Interviewer: How does a nanobody grip a surface where exposed aromatic rings sit among lysines and glutamates? That is the problem posed by this site on an archaeal GRAM domain-containing protein.

The target is: MKRVLPKGERLIMESWCKYIGGHSKLKERASGFLLLTNKRIVFESLVGAPFSKRPEVTMDIPLYAVKEMKLLEPGFIRKSVLTIVYVSPKESSKEEPSFLVKDYEGWVNALNKIKLGGISLV

The starting nanobody is: QVQLQESGGGLVQAGGSLRLSCAASGNLSGLVDMGWYRQAPGKERELVAGIDDDGRTNYADSVKGRFTISRDNAKNTVYLQMNSLKPEDTAVYYCAVEIYRRGRGFIPIIYWGQGTQVTVSS

Designer: It has to cover the rings while accommodating the charges. Nothing here is measured; structures and binding effects alike are predictions. Numbering is sequential along each chain, not by an antibody scheme.

Interviewer: What does G35V/I107G do to binding?

Designer: It greatly weakens predicted binding. Binder G35 grazes target F51, and I107 in CDR3 rests on target K2. The mutant has no reliable pose. Valine may crowd F51, but the substitutions cannot be judged separately.

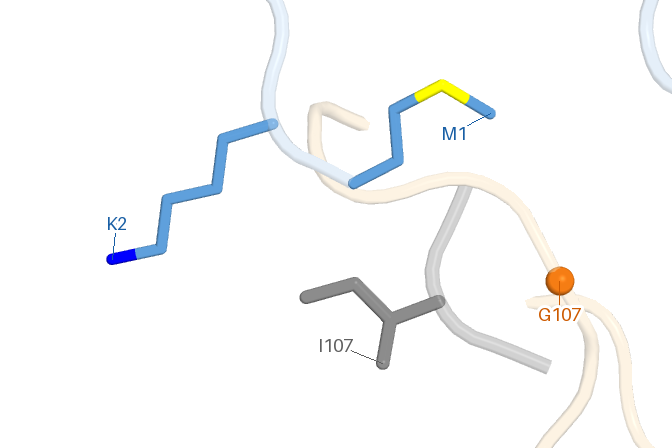
I107G overlaid on the earlier pose near target M1 and K2, with the old side chain gray, the new orange and the target blue. Here and below, any dashes link polar atoms that lie close in one sampled model; some don't hold up in repeat predictions, and the text doesn't count them.

Interviewer: Is A96G/Y100F harmful or helpful?

Designer: Very harmful, the prediction says. In CDR3, A96 touches target F51, while Y100 lies against target F33, L46 and K53. Only a methyl and a hydroxyl go, yet no convincing complex remains to show which matters.

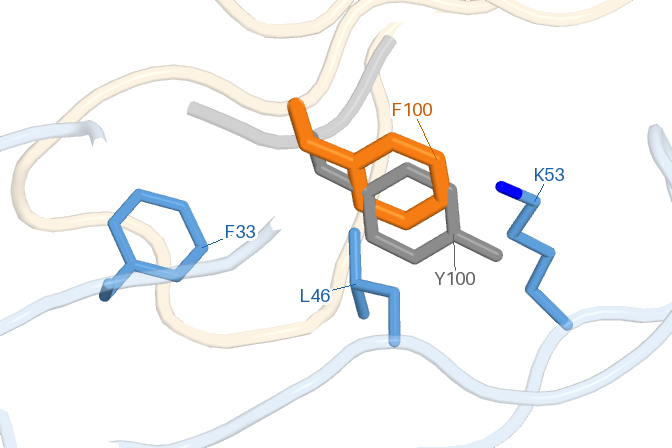
Y100F beside target F33, L46 and K53.

Interviewer: Claim: E98V and the running best bind about equally. True or false?

Designer: False; the mutant is predicted to bind better and becomes the running best. Both side chains meet target F51 from CDR3, and that ring probably prefers a hydrocarbon neighbour to a carboxylate. In CDR1, V32 also replaces S29 and L31 against target W16.

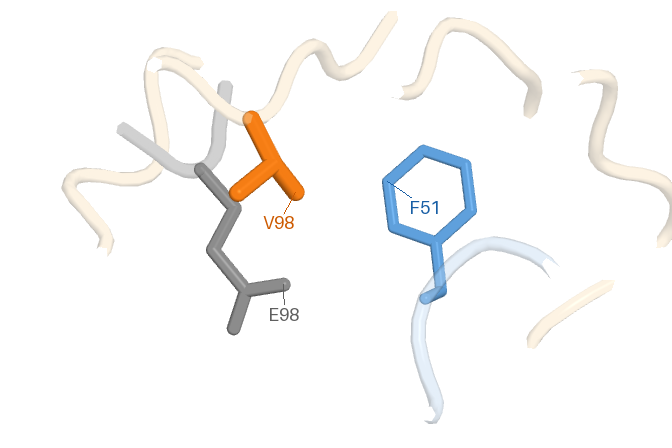
E98V beside target F51.

Interviewer: Is D33W/G50D predicted to bind more strongly?

Designer: No, far more weakly. Binder D33 hydrogen-bonds to the backbone of target F51, and G50 skims target P50 and F51. Added bulk and charge may obstruct that loop, though the mutant's placement is too uncertain to tell.

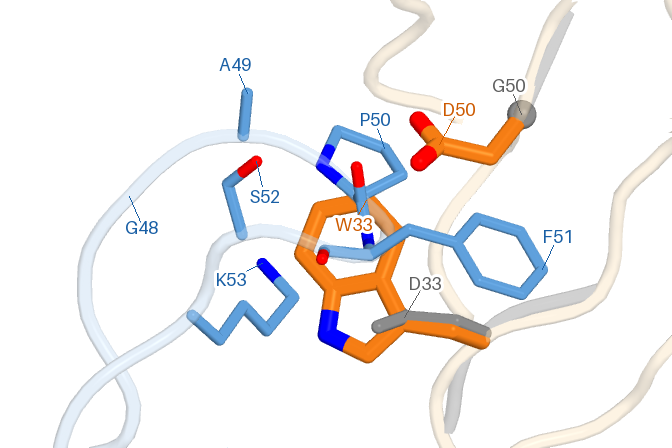
D33W/G50D overlaid on the earlier pose near target P50, F51 and K53.

Interviewer: What happens to binding in S29D/V98M?

Designer: It is expected to go up, and both substitutions are kept. S29 in CDR1 has no steady partner, whereas aspartate hydrogen-bonds to target W16 and forms a salt bridge with target K102. Methionine preserves the nonpolar contact with target F51, and binder L31 returns to W16 in place of V32. Either substitution could contribute.

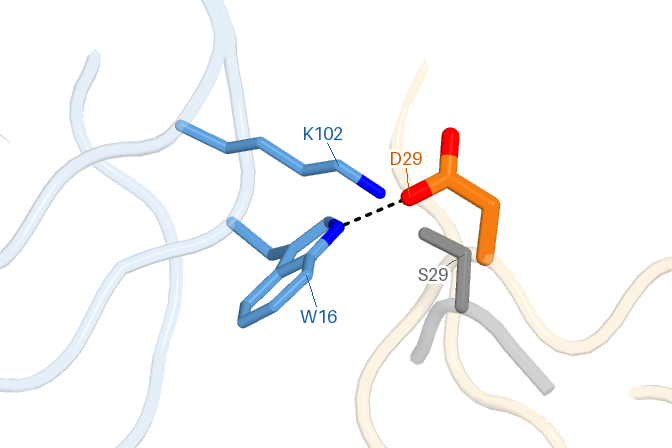
S29D with target W16 and K102.

Interviewer: Describe how I107T binds compared with the running best.

Designer: About the same in the model, so it is not adopted. By now, neither isoleucine nor threonine here holds a steady target contact, which may explain the indifference.

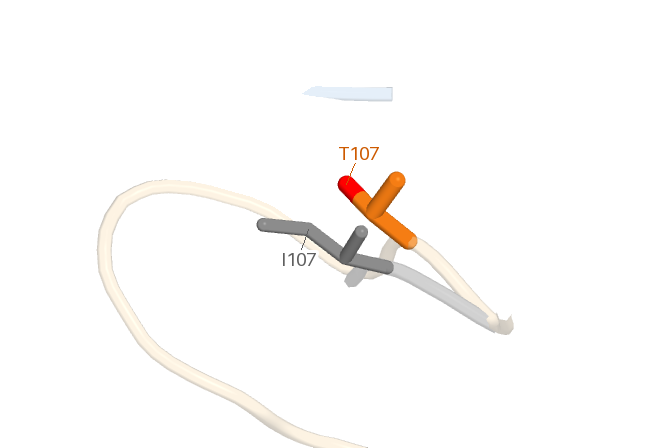
I107T, with no target residue close enough to draw.

Interviewer: What does L31F/D54E do to binding?

Designer: It sharply weakens predicted binding. Phenylalanine keeps leucine's contacts with target W16, S31, G32 and L46. Glutamate in CDR2 keeps the salt bridge to target K18 but loses the hydrogen bond to S31, and binder D29 loses its bridge to target K102. The larger side chains may disturb a close fit.

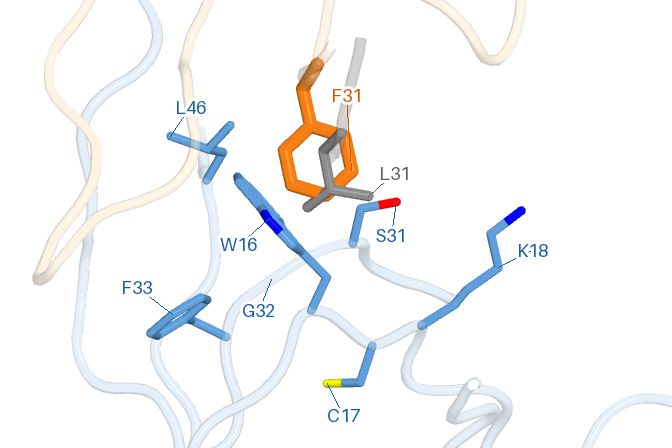
L31F among target W16, S31, G32 and L46.

Interviewer: Is D33M/I51W harmful or helpful?

Designer: Very harmful, as modelled. Methionine still touches target P50, F51 and K53, but lacks aspartate's hydrogen bond to the F51 backbone. Binder position 51 only brushes the target either way. The lost bond is a plausible cause, though tryptophan could also strain CDR2.

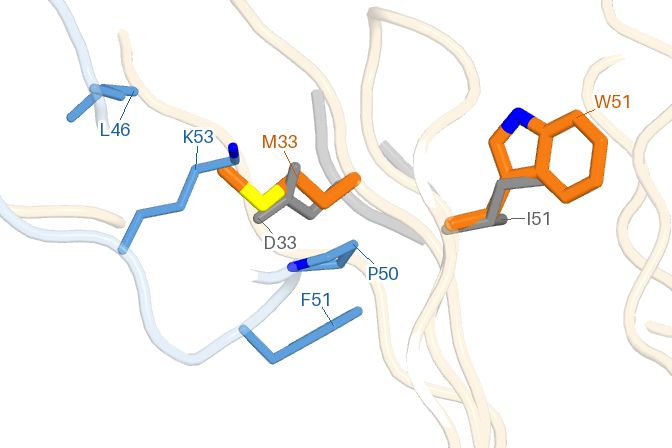
D33M/I51W near target L46, P50, F51 and K53.

Interviewer: Claim: D29F/D54G and the running best bind about equally. True or false?

Designer: False; the mutant is computed to bind worse. Phenylalanine lies against target W16 but gives up the hydrogen bond to it and the bridge to target K102. Glycine abandons target K18 and S31. New packing apparently cannot repay those polar losses.

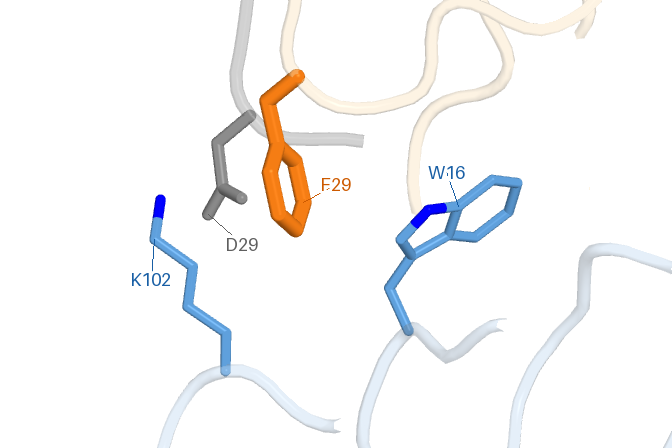
D29F with target W16 and K102.

Interviewer: Is G50N predicted to bind more strongly?

Designer: No, it appears comparable, and glycine stays. Asparagine in CDR2 makes fuller contact with target P50 and F51, but the binder's framework residues Y37 and L47 lose that ring. Gain and loss may cancel.

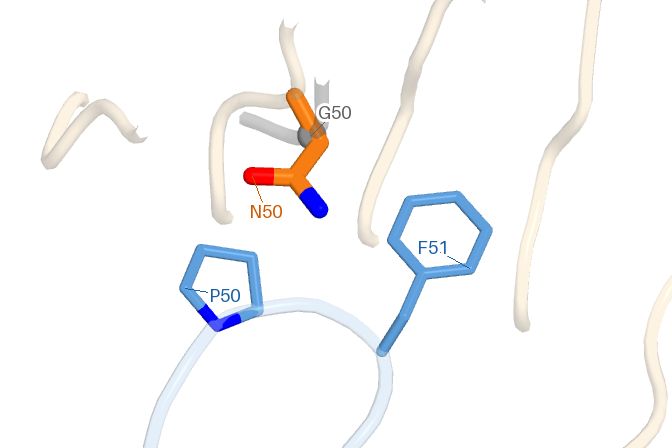
G50N beside target P50 and F51.

Interviewer: What happens to binding in R56S/F106H?

Designer: Predicted binding goes up, making this the running best. Binder position 56 is peripheral before and after. F106 contacts target M1, F33, L46 and P55, whereas histidine merely grazes M1. However, binder Y100 gains target F33, and the backbones of binder G103 and R104 bond to target E14 and E44, respectively. Binder R102 also escapes the like charge of target R3. CDR3 may settle better, though neither substitution is isolated.

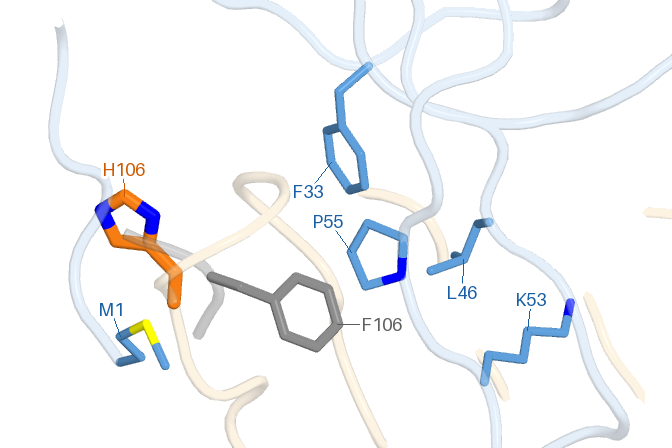
F106H with target M1, F33, L46 and P55.

Interviewer: Describe how N58D/Y100H binds compared with the running best.

Designer: Much the same, by prediction, so neither is kept. Aspartate retains asparagine's contacts with target A49 and P50, and histidine retains tyrosine's with target F33, L46 and K53. Binder D33 loses a salt bridge to K53 without evident net cost.

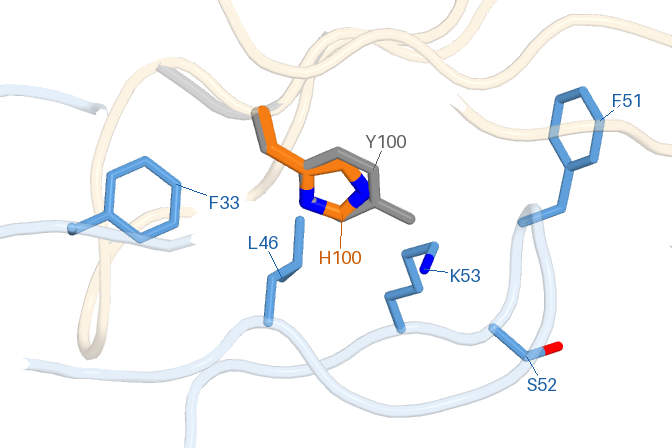
Y100H beside target F33, L46 and K53.

Interviewer: What does I51P/R104K do to binding?

Designer: It severely weakens modelled binding, leaving no dependable pose. Binder R104 lies along target E44, P55 and V57, while I51 hardly reaches the target. Proline might distort the strand leading into CDR2, or lysine might fit less well than arginine.

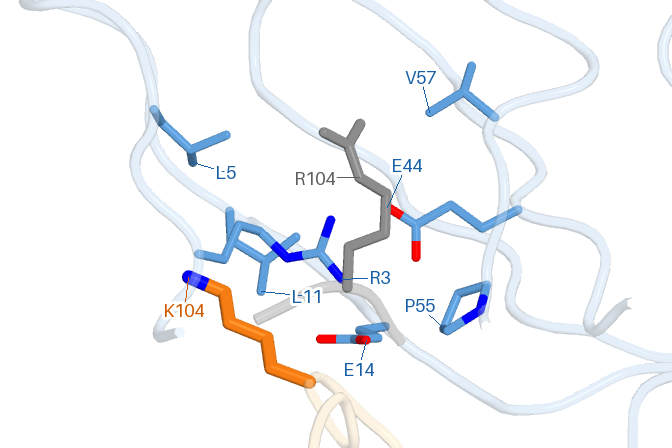
R104K overlaid on the earlier pose near target R3, E44, P55 and V57.

Interviewer: Is L31R/G103F harmful or helpful?

Designer: Decidedly harmful, in the prediction. Arginine keeps target W16 but loses leucine's other partners, and phenylalanine forfeits glycine's backbone bond to target E14. Binder D29 also loses its hydrogen bond and salt bridge. Charge may suit the first spot poorly, and bulk the second.

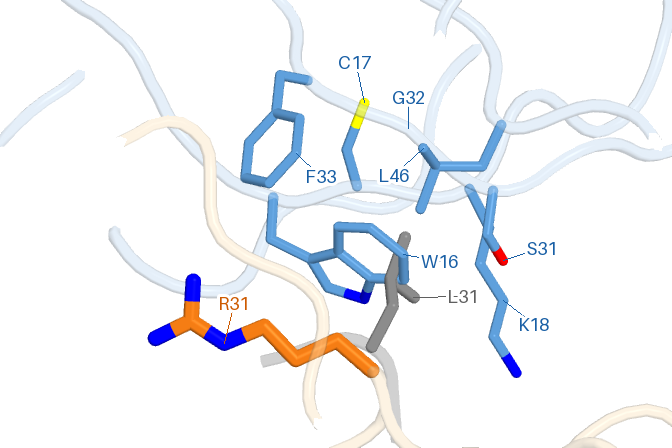
L31R with target W16, S31, G32 and L46.

Interviewer: Claim: G30P/L31P and the running best bind about equally. True or false?

Designer: False; the mutant is expected to bind far worse. Both prolines touch target W16, but leucine's reach to target S31, G32 and L46 disappears, as do hydrogen bonds from binder D29, D54 and G103. Consecutive prolines probably force CDR1 into an unsuitable shape.

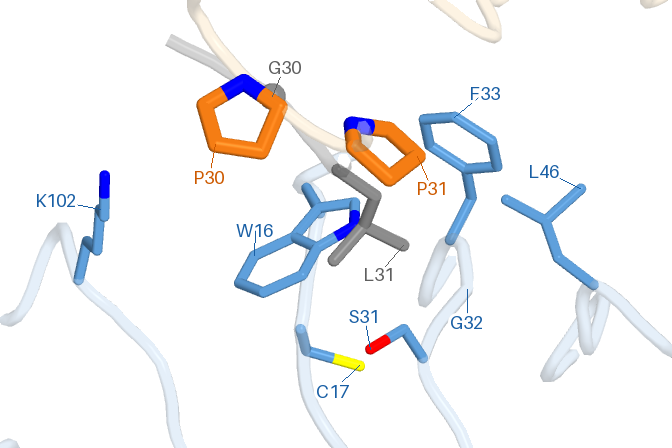
G30P/L31P near target W16, S31, G32 and L46.

Interviewer: Is G105I predicted to bind more strongly?

Designer: No, far more weakly. Glycine only skims target M1 and K2, while isoleucine reaches target F33, E44, L46 and P55. Yet binder Y100 loses target F33 and K53, and binder R104 loses its backbone bond to E44. The new side chain seems to displace more useful interactions.

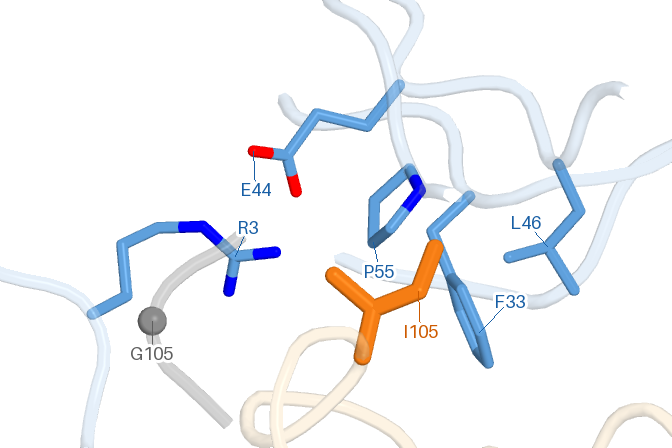
G105I near target F33, E44, L46 and P55, with the old binder overlaid on the new pose.

Interviewer: What happens to binding in G30V/R102L?

Designer: It is predicted to go down. Valine presses on target W16, which glycine only brushes, and leucine keeps arginine's contact with target E14 while adding target F33. But binder D29 loses its polar bonds and binder L31 leaves W16, so a rearranged CDR1 may be the cost.

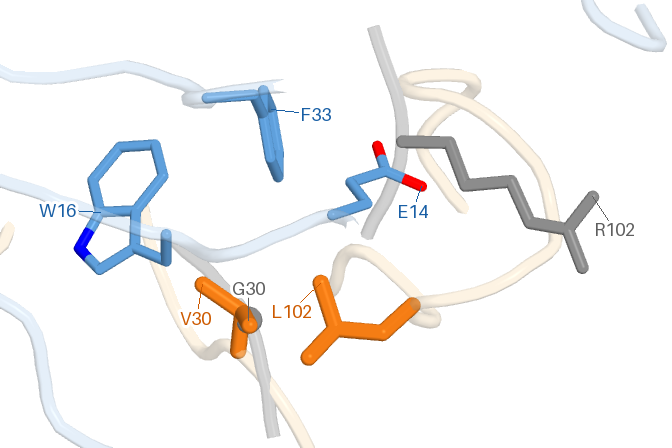
G30V/R102L near target E14, W16 and F33, with the old binder overlaid on the new pose.

Interviewer: Describe how D33W/G103S binds compared with the running best.

Designer: Far more weakly, as computed, with no trustworthy pose. Binder D33 bonds to the target's F51 backbone and pairs with target K53, while G103 bonds to target E14. Tryptophan cannot reproduce the carboxylate's role, although serine could also disturb CDR3.

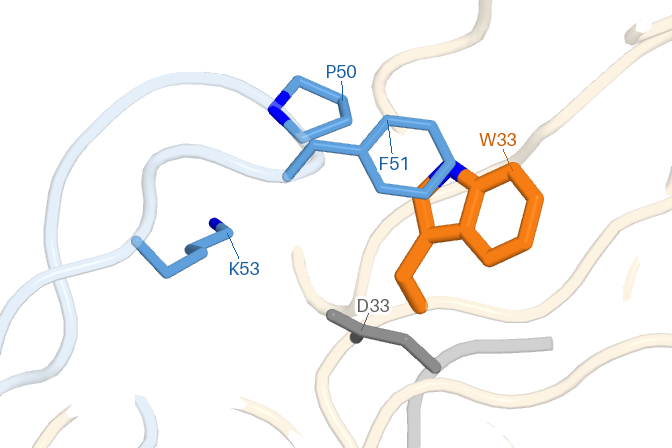
D33W with target P50, F51 and K53.

Interviewer: Which design comes out best overall?

Designer: The one carrying S29D/R56S/E98M/F106H, predicted to bind far better than the start, with a confidently modelled interface.

Its sequence is: QVQLQESGGGLVQAGGSLRLSCAASGNLDGLVDMGWYRQAPGKERELVAGIDDDGSTNYADSVKGRFTISRDNAKNTVYLQMNSLKPEDTAVYYCAVMIYRRGRGHIPIIYWGQGTQVTVSS

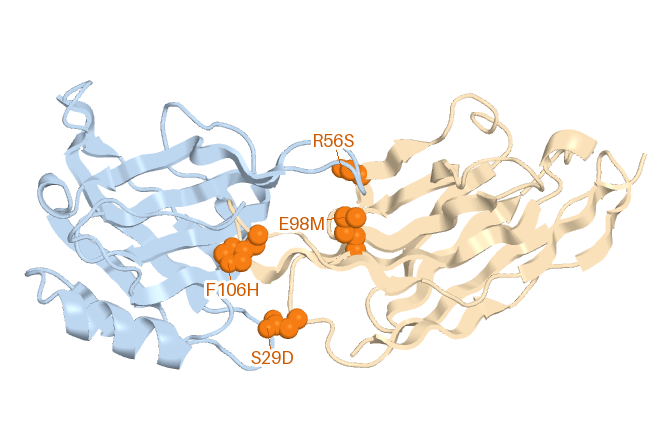
The final complex, with the target pale blue, the binder pale orange and side chains that differ from the start as orange spheres.

Interviewer: What does this target want from a binder?

Designer: The predictions favor a largely nonpolar cradle for target F51, built from binder Y37, L47, A96, M98 and I110. They also favor leucine at binder 31 against target W16, and a ring at binder 100 over target F33 and L46. Around these sit the binder's aspartates: D29 pairs with target K102, D33 and D52 with target K53, and D54 with target K18. The CDR3 backbone at 103 and 104 bonds to target E14 and E44.

They argue against glutamate at binder 98 and bulk at 105. Less certainly, because those substitutions come in pairs, they discourage replacing binder L31, D33 or D54, or putting prolines into CDR1. Extra packing is not favored when it costs the established hydrogen bonds and salt bridges.